# Side-chain swaps in a minibinder for D-ribose pyranase

How does a small protein hold on to a surface that is mostly helical and largely polar? This site on D-ribose pyranase from Crateriforma conspicua mixes acids, amides and bases with a few hydrophobic side chains. Water already satisfies the polar groups, so a binder must offer something in return for displacing it.

Target sequence: MDTSTCWKSVLSERLPLLGHRNWIVVADAAYPSQTSPGIQTLATGQTHEDVLSHVLQQIDQSPHVRPIVHLDKEIDLLDEAAAPGIDTLRRFLDTSLNAFPVSKRLHEDIIADLDAAGETFDILLLKTNMVLPYTTVFLQLDCGYWDEASEHALRSTMTAAT

Starting binder, 87 residues: GAEEFRRELKRFGKLFLAFLDERAEPDPDFARLSALAEEIKAAHRRVVAIYKALSPEEKRQNSFRQRFLLNSYAYFKELLAEVEAAQ

Modelled complex:
């Protein structure tokens, strides 16, 4: 059975059921298998770039969600000597993700947040054939039709009325 | 207007997904990839044109979507170059 086809079917079926507090993760090959009950891990057999592009297009087709991006801060410490291909990947990520809010955080802090979320919420983790460390893209799903700015504006109106 | 912009952006996205899927096949149909590529180029031109005609407020509200289009199109061009080189 072709695992690459399976992950696309799972994504298509799951995404309409996901919302704020859920995550989709595009992970490198060595990303640890976390045991939190909400984390479903699938092998894609495809490149990081293709899987990420596919996931971002599917999210764009889904008006109920939008992504908040988390990247490992450690990726900025890698160089070509230690991680051949990392410059090309960083350029791809910078270009692909600059349409969305991006937060660079320590890897262990993101994993801890993912474990905590996975205790009560669904997380879809898609492993790619990427063999460079600290390259995982964490897509935290948020409400697509209500954002922090909208919430702030609403709260400010309430405060002004009092 | 902005609704047409968002609708045409989603149409671009569906075409790009179809291109990504065909390219990933073990034995891709190059005639189909070429046809999809022409539709993607045309869709990209339409979305860019619609965005340019939006009001300043509509542009501000949708600038991230336009950026996403441009980012997606840049990657599409890289993939298309690889497909053409394989012929």
């Amino acid at each position: 059975m072709d695992t690459s086809t399976c992950w696309k079917s799972v994504l298509s079926e799951r995404l309409p059921l996901l919302g704020h507090r859920n995550w989709i993760v595009v992970a490198d090959a060595a990303y640890p298998s976390q045991t939190s009950p909400g984390i479903q891990t699938l092998a894609t057999g495809q490149t990081h770039e293709d899987v990420l592009s596919h996931v971002l297009q599917q999210i764009d087709q889904s008006p109920h969600v939008r992504p908040i991006v988390h990247l490992d801060k450690e990726i900025d410490l890698l160089d070509e000597a230690a991680a051949p291909g990392i410059d090309t990947l960083r350029r791809f990520l910078d270009t692909s993700l600059n349409a969305f809010p991006v937060s660079k955080r320590l890897h262990e802090d993101i994993i801890a947040d993912l474990d905590a979320a996975g205790e009560t919420f669904d997380i879809l983790l898609l492993k790619t054939n990427m063999v460079l460390p600290y390259t995982t893209v964490f897509l935290q799903l948020d409400c697509g039709y209500w954002d922090e700015a909208s919430e702030h504006a609403l709260r400010s109106t309430m405060t002004a009325a009092t | 207007g902005a609704e047409e912009f968002r609708r045409e952006l989603k149409r671009f996205g569906k075409l790009f997904l179809a291109f990504l899927d065909e390219r990933a096949e073990p034995d891709p149909d190059f005639a189909r990839l070429s046809a999809l590529a022409e539709e993607i180029k045309a869709a990209h031109r339409r979305v860019v044109a619609i965005y340019k005609a939006l009001s300043p407020e509509e542009k501000r509200q949708n600038s991230f979507r336009q950026r996403f289009l441009l980012n997606s199109y840049a990657y599409f061009k890289e993939l298309l170059a690889e497909v053409e080189a394989a012929q």

All structures and outcomes here are computed, and none comes from a binding measurement. The binder meets the target with its helices 1 and 3. Each step makes one or more swaps, always in the binder, and compares the result with the template, the best design so far.

## Step 1: R23W

Problem: True or false: with R23W, the binder is predicted to bind less well than the template.

Solution: True, and by a wide margin. R23, in helix 1, forms a salt bridge with target D50, whereas the tryptophan variant has no reliable pose. A bulky, neutral ring is probably a poor substitute for a positive charge beside this acid.

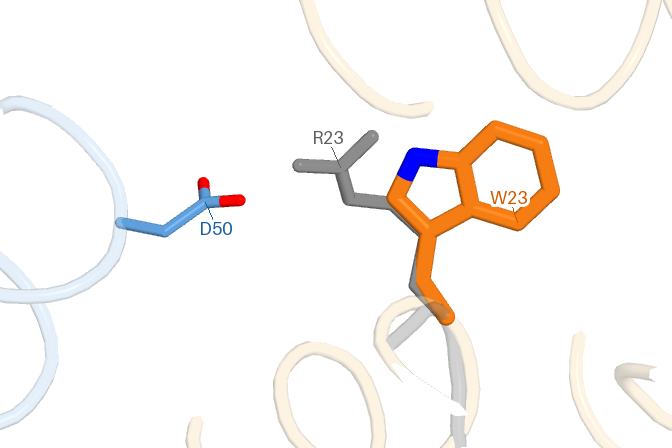
Binder swap R23W near target D50, with the old side chain gray, the new one orange and target residues blue. The close-ups each come from a single predicted structure, whose polar contacts are dashed; a bond that most other predictions lack is treated as absent in the text.

## Step 2: Y75R

Problem: If Y75R were the only difference from the template, would predicted binding remain the same?

Solution: Yes, roughly. Y75, in helix 3, lies against target E49, S53 and F92 and hydrogen bonds to target D50. Arginine keeps the F92 contact and makes a salt bridge with D50, which may offset the packing it gives up. The template keeps tyrosine.

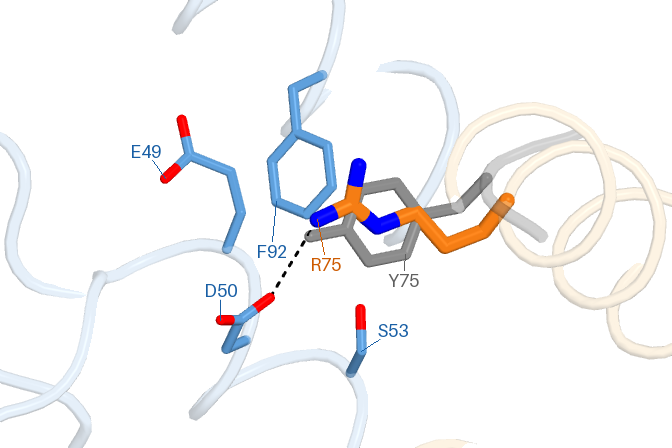
Y75R with target E49, D50, S53 and F92.

## Step 3: G13L

Problem: For predicted binding, is G13L an upgrade or a downgrade?

Solution: A large downgrade. G13, in helix 1, only grazes target Q57 and Q61, and with leucine the complex cannot be modelled with confidence. Glycine may be what lets the helices approach closely, so a light contact need not mean spare room.

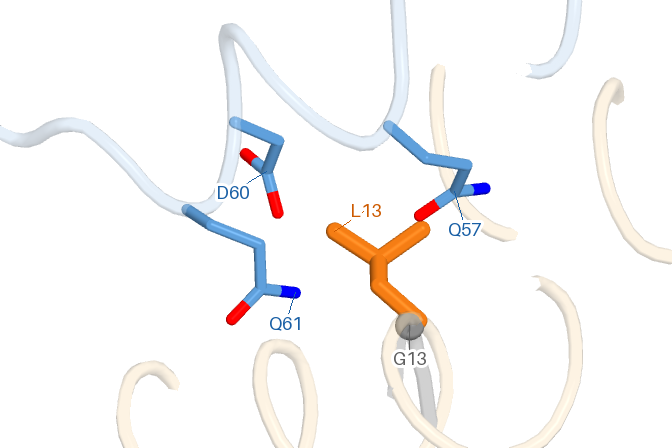
G13L with target Q57, D60 and Q61.

## Step 4: A24F

Problem: Does A24F reduce predicted binding?

Solution: Yes, sharply. A24, in helix 1, brushes target K8 and Q46. Phenylalanine leaves the binder without a credible placement, perhaps because its rigid, greasy ring crowds these polar neighbors and offers them no hydrogen bonds.

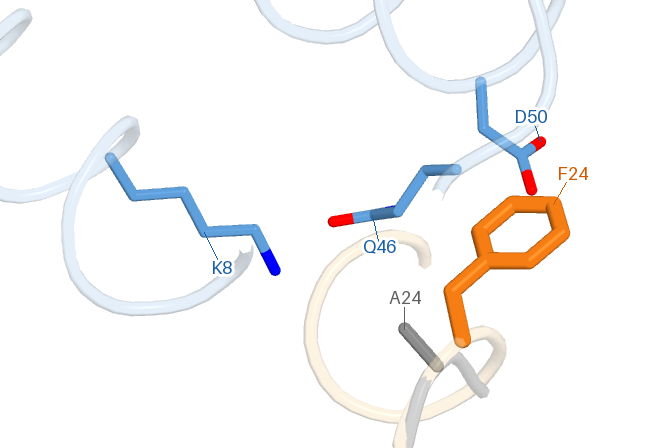
A24F with target K8, Q46 and D50.

## Step 5: Q61E

Problem: True or false: with Q61E, the binder is expected to fall short of the template.

Solution: True, it falls far short. Binder position 61, in helix 3, has no consistent contact with the target as either glutamine or glutamate, yet the pose moves. The added negative charge might act at a distance, but the contacts do not explain the result.

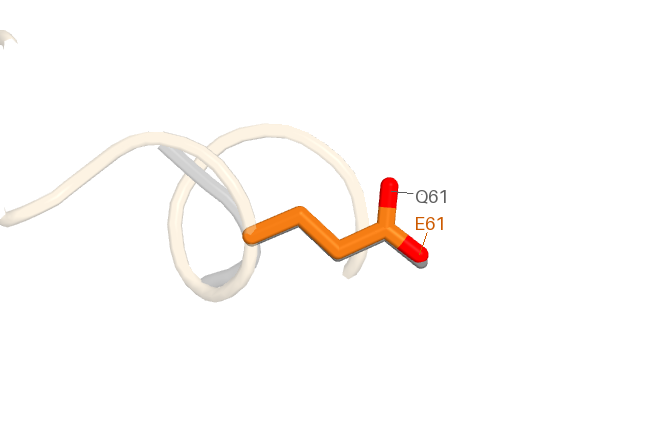
Binder swap Q61E, with no target residue near enough to be drawn.

## Step 6: K14Q + L20K

Problem: If K14Q + L20K were the only changes to the template, would predicted binding remain the same?

Solution: No, it would drop steeply. In helix 1, K14 skims target Q61 while L20 rests against target S53 and H54. The variant yields no trustworthy pose. Putting a charge where leucine packs could be costly, but the two swaps cannot be judged separately.

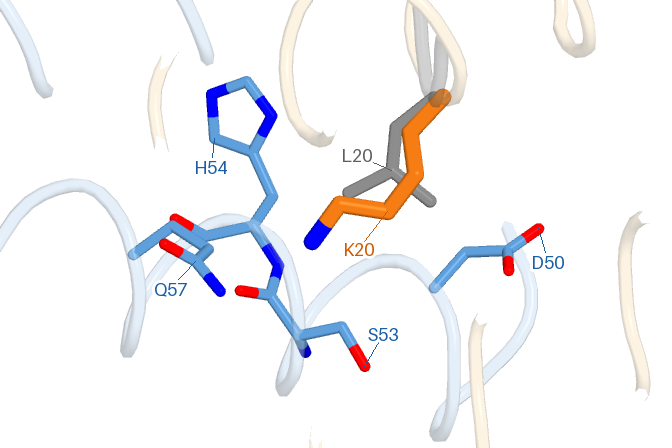
L20K with target D50, S53, H54 and Q57.

## Step 7: L17S + R67E

Problem: Is L17S + R67E a predicted upgrade or downgrade?

Solution: A severe downgrade, with no dependable model of the complex. L17, in helix 1, nestles among target H54, Q57 and Q58, and R67, in helix 3, lies along target N98 and A99. Serine removes hydrophobic bulk and glutamate reverses a charge. Either or both could be responsible.

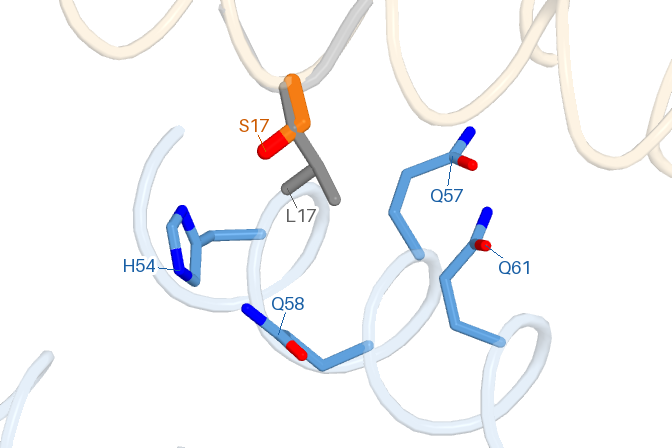
L17S with target H54, Q57, Q58 and Q61.

## Step 8: L20I + R65K

Problem: Does L20I + R65K reduce predicted binding?

Solution: No, it increases it. Position 20 trades leucine's contacts with target S53 and H54 for isoleucine's with target D50. In helix 3, R65 has no lasting target contact, but K65 forms a salt bridge with target D60 and a hydrogen bond to its backbone.

Elsewhere, binder F16 gains contact with target S53 and binder D21 hydrogen bonds to target H54. Binder K10 loses a backbone hydrogen bond with target Q61, and binder Y75 leaves target S53. The new polar links plausibly help, though this step cannot divide the credit. Both swaps enter the template.

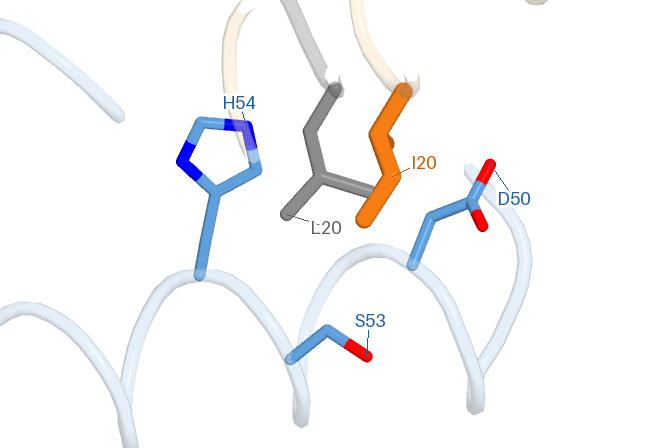
L20I with target D50, S53 and H54.

## Step 9: K10A

Problem: True or false: with K10A, the binder is predicted to bind less well than the template.

Solution: False; it is predicted to bind better. Lysine and alanine at this helix 1 position both touch target Q61, so the contacts give no clear reason. Alanine favors helices and may make the same contact without tying down a flexible chain. K10A is carried forward.

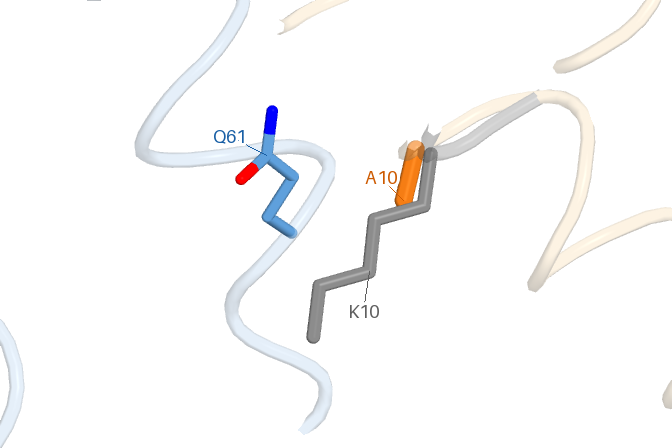
K10A with target Q61.

## Step 10: Y75L

Problem: If Y75L were the only difference from the template, would predicted binding remain the same?

Solution: No, it would fall a long way. Y75 here contacts target E49 and F92 and hydrogen bonds to target D50; the leucine variant finds no convincing pose. Tyrosine and arginine both offer length and a hydrogen-bond donor, which may be why they serve where the shorter, nonpolar leucine does not.

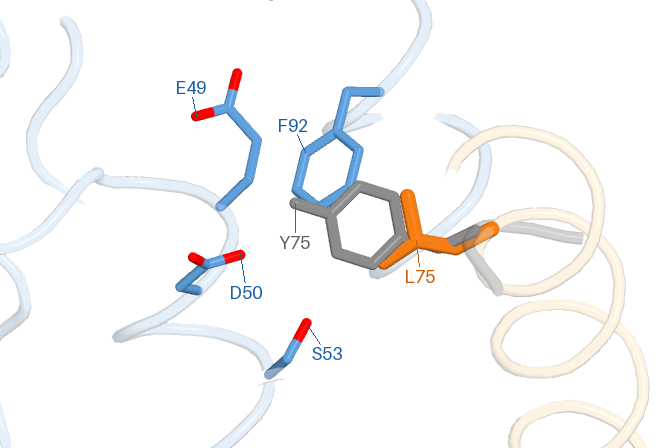
Y75L with target E49, D50, S53 and F92.

## Step 11: D21W

Problem: For predicted binding, is D21W an upgrade or a downgrade?

Solution: A major downgrade. D21, in helix 1, makes a salt bridge with target K8 and a hydrogen bond with target H54. With tryptophan, the binder's placement becomes uncertain. A small acid probably suits this pair in both charge and size.

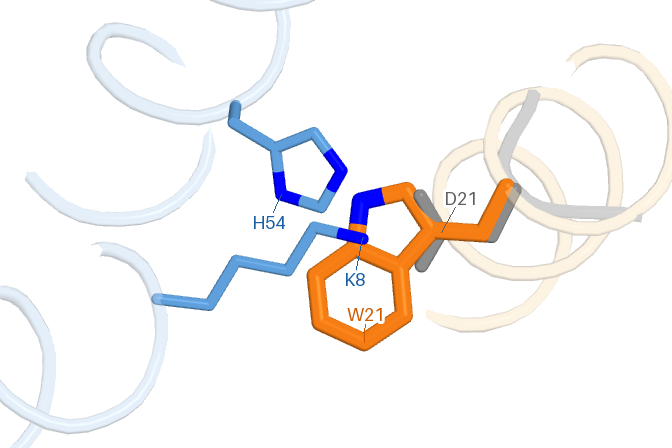
D21W with target K8 and H54.

## Step 12: L9K

Problem: Does L9K reduce predicted binding?

Solution: No, it improves it. L9, in helix 1, scarcely reaches target D60, while lysine forms a salt bridge with it, joining binder K65 on the same acid. This pairing seems to outweigh the contacts lost between binder N71 and target T95 and between binder Y75 and target E49. L9K joins the template.

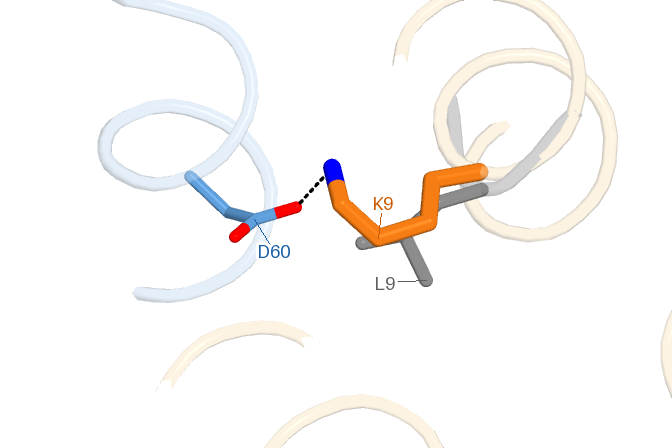
L9K with target D60.

## Step 13: S72T

Problem: True or false: with S72T, the binder is expected to fall short of the template.

Solution: False; it is expected to bind about as well. S72, in helix 3, hydrogen bonds to target Q57, which threonine only grazes. Binder N71 regains packing with target T95, while binder I20 loses it with target D50. The serine's hydrogen bond appears dispensable, though S72 stays.

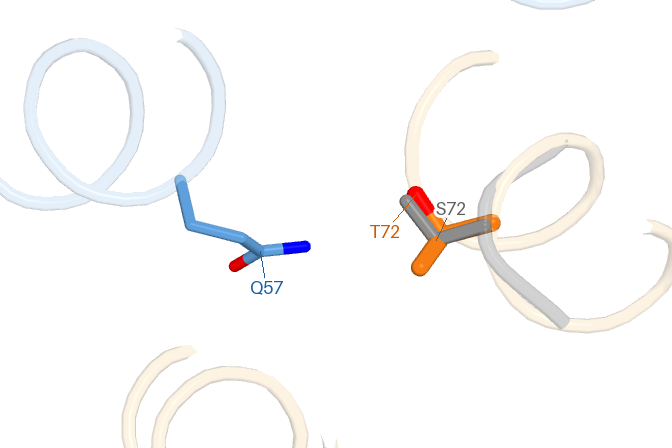
S72T with target Q57.

## Step 14: F68K

Problem: If F68K were the only difference from the template, would predicted binding remain the same?

Solution: No, it would decrease greatly. F68, in helix 3, fits among target L56, Q57, D60 and F100. Lysine touches D60, A99 and F100 and adds a salt bridge with D60, but loses L56 and Q57. Extra packing by binder N71 and Y75 does not compensate. This partly hydrophobic patch probably needs the broad ring more than another charge.

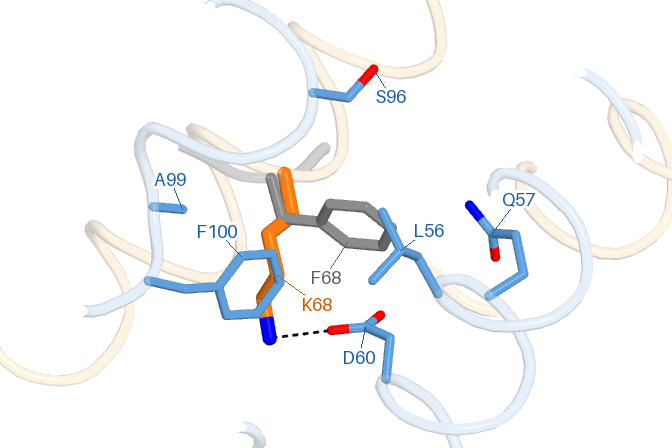
F68K with target L56, Q57, D60, A99 and F100.

## Step 15: K9L + I20L

Problem: Is K9L + I20L a predicted upgrade or downgrade?

Solution: A large downgrade. Position 9 loses its salt bridge with target D60, and position 20 shifts from target D50 to S53. The hydrogen bonds from binder D21 to target H54 and from binder K65 to the target D60 backbone also disappear, although binder N71 and Y75 pack more. Step 12 suggests that losing K9 explains part of the drop, and I20L may add to it.

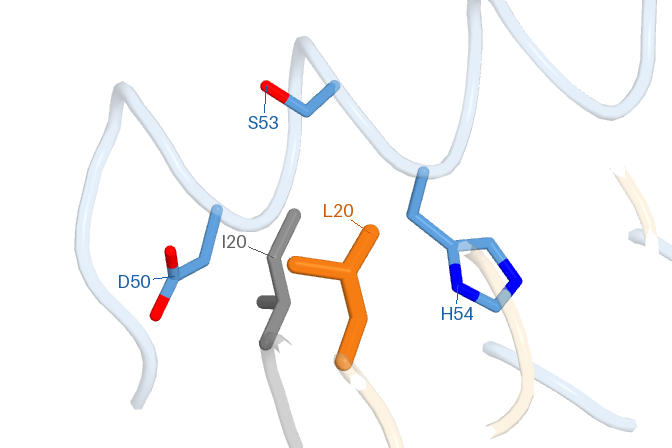
I20L with target D50, S53 and H54.

## Step 16: A24N

Problem: Does A24N reduce predicted binding?

Solution: No, it holds about level. A24 now lightly touches target D50, and asparagine hydrogen bonds to it. Binder N71 and Y75 gain packing, but binder A10 leaves target Q61 and binder K65 loses its hydrogen bond to the target D60 backbone, so the changes may cancel. A modest polar group seems to fit where phenylalanine does not. The template keeps alanine.

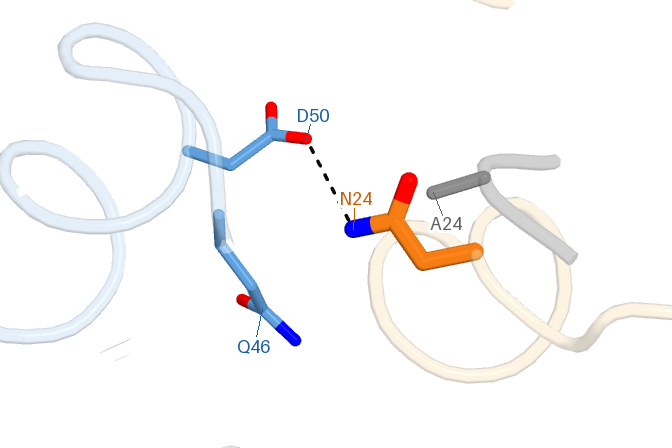
A24N with target Q46 and D50.

## Step 17: K9Y

Problem: True or false: with K9Y, the binder is predicted to bind less well than the template.

Solution: True, much less well. Tyrosine leans against target D60 and hydrogen bonds to it, but the K9 salt bridge is gone, and binder K65 loses both its links to that residue. New packing, including binder F64 against target F100, does not make up for this. Since lysine also outperforms leucine here, positive charge is probably what counts.

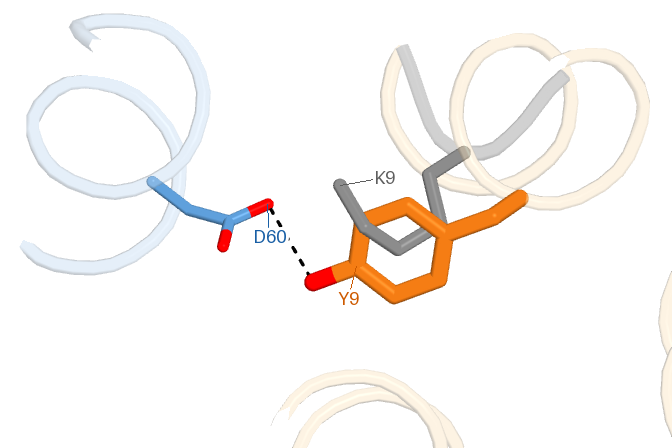
K9Y with target D60.

## Step 18: N71D

Problem: If N71D were the only difference from the template, would predicted binding remain the same?

Solution: Yes, more or less. N71, in helix 3, hydrogen bonds to target N98 and the backbone of target T95. Aspartate cannot donate to a backbone carbonyl, but it keeps a bond to N98 and lies against T95, which apparently suffices. The template keeps asparagine.

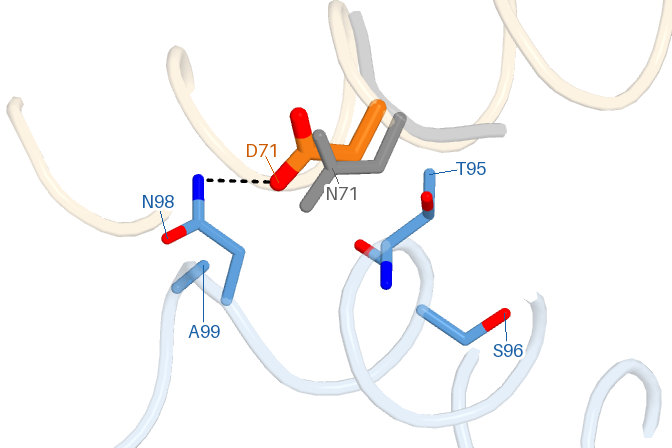
N71D with target T95, S96, N98 and A99.

## The resulting design

The best design is the template from step 12, carrying L9K + K10A + L20I + R65K. It is predicted to bind far better than the starting binder, and its interface is modelled with confidence.

Final sequence: GAEEFRREKARFGKLFLAFIDERAEPDPDFARLSALAEEIKAAHRRVVAIYKALSPEEKRQNSFKQRFLLNSYAYFKELLAEVEAAQ

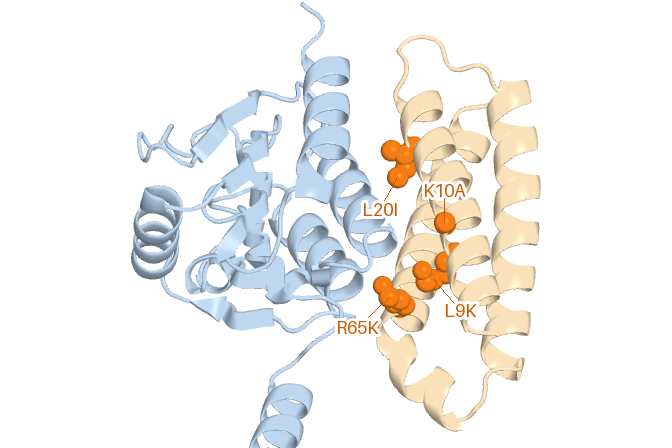
The whole final complex, with the target pale blue, the binder pale orange and side chains that differ from the start as orange spheres.

## What this target wants from a binder

The predictions favor matched charges: binder K9 and K65 at target D60, binder R23 at target D50, and the small acid D21 beside target K8 and H54. They also favor an aromatic ring at binder position 68, against target L56 and F100. Binder F16, L17 and I20 supply hydrophobic packing along the target helix from D50 to Q57, though none is tested alone against the template.

Binder position 75, next to target F92, does best with a long, polar-tipped side chain such as tyrosine or arginine. Alanine is preferred to lysine at binder position 10. There is some latitude at 24 (alanine or asparagine), 71 (asparagine or aspartate) and 72 (serine or threonine).

The predictions argue against bulk at binder positions 13 and 24, large aromatics in place of the charges at 9, 21 and 23, leucine at 75 and glutamate at 61. They also disfavor lysine at 68, where a new salt bridge comes at the expense of well-placed packing.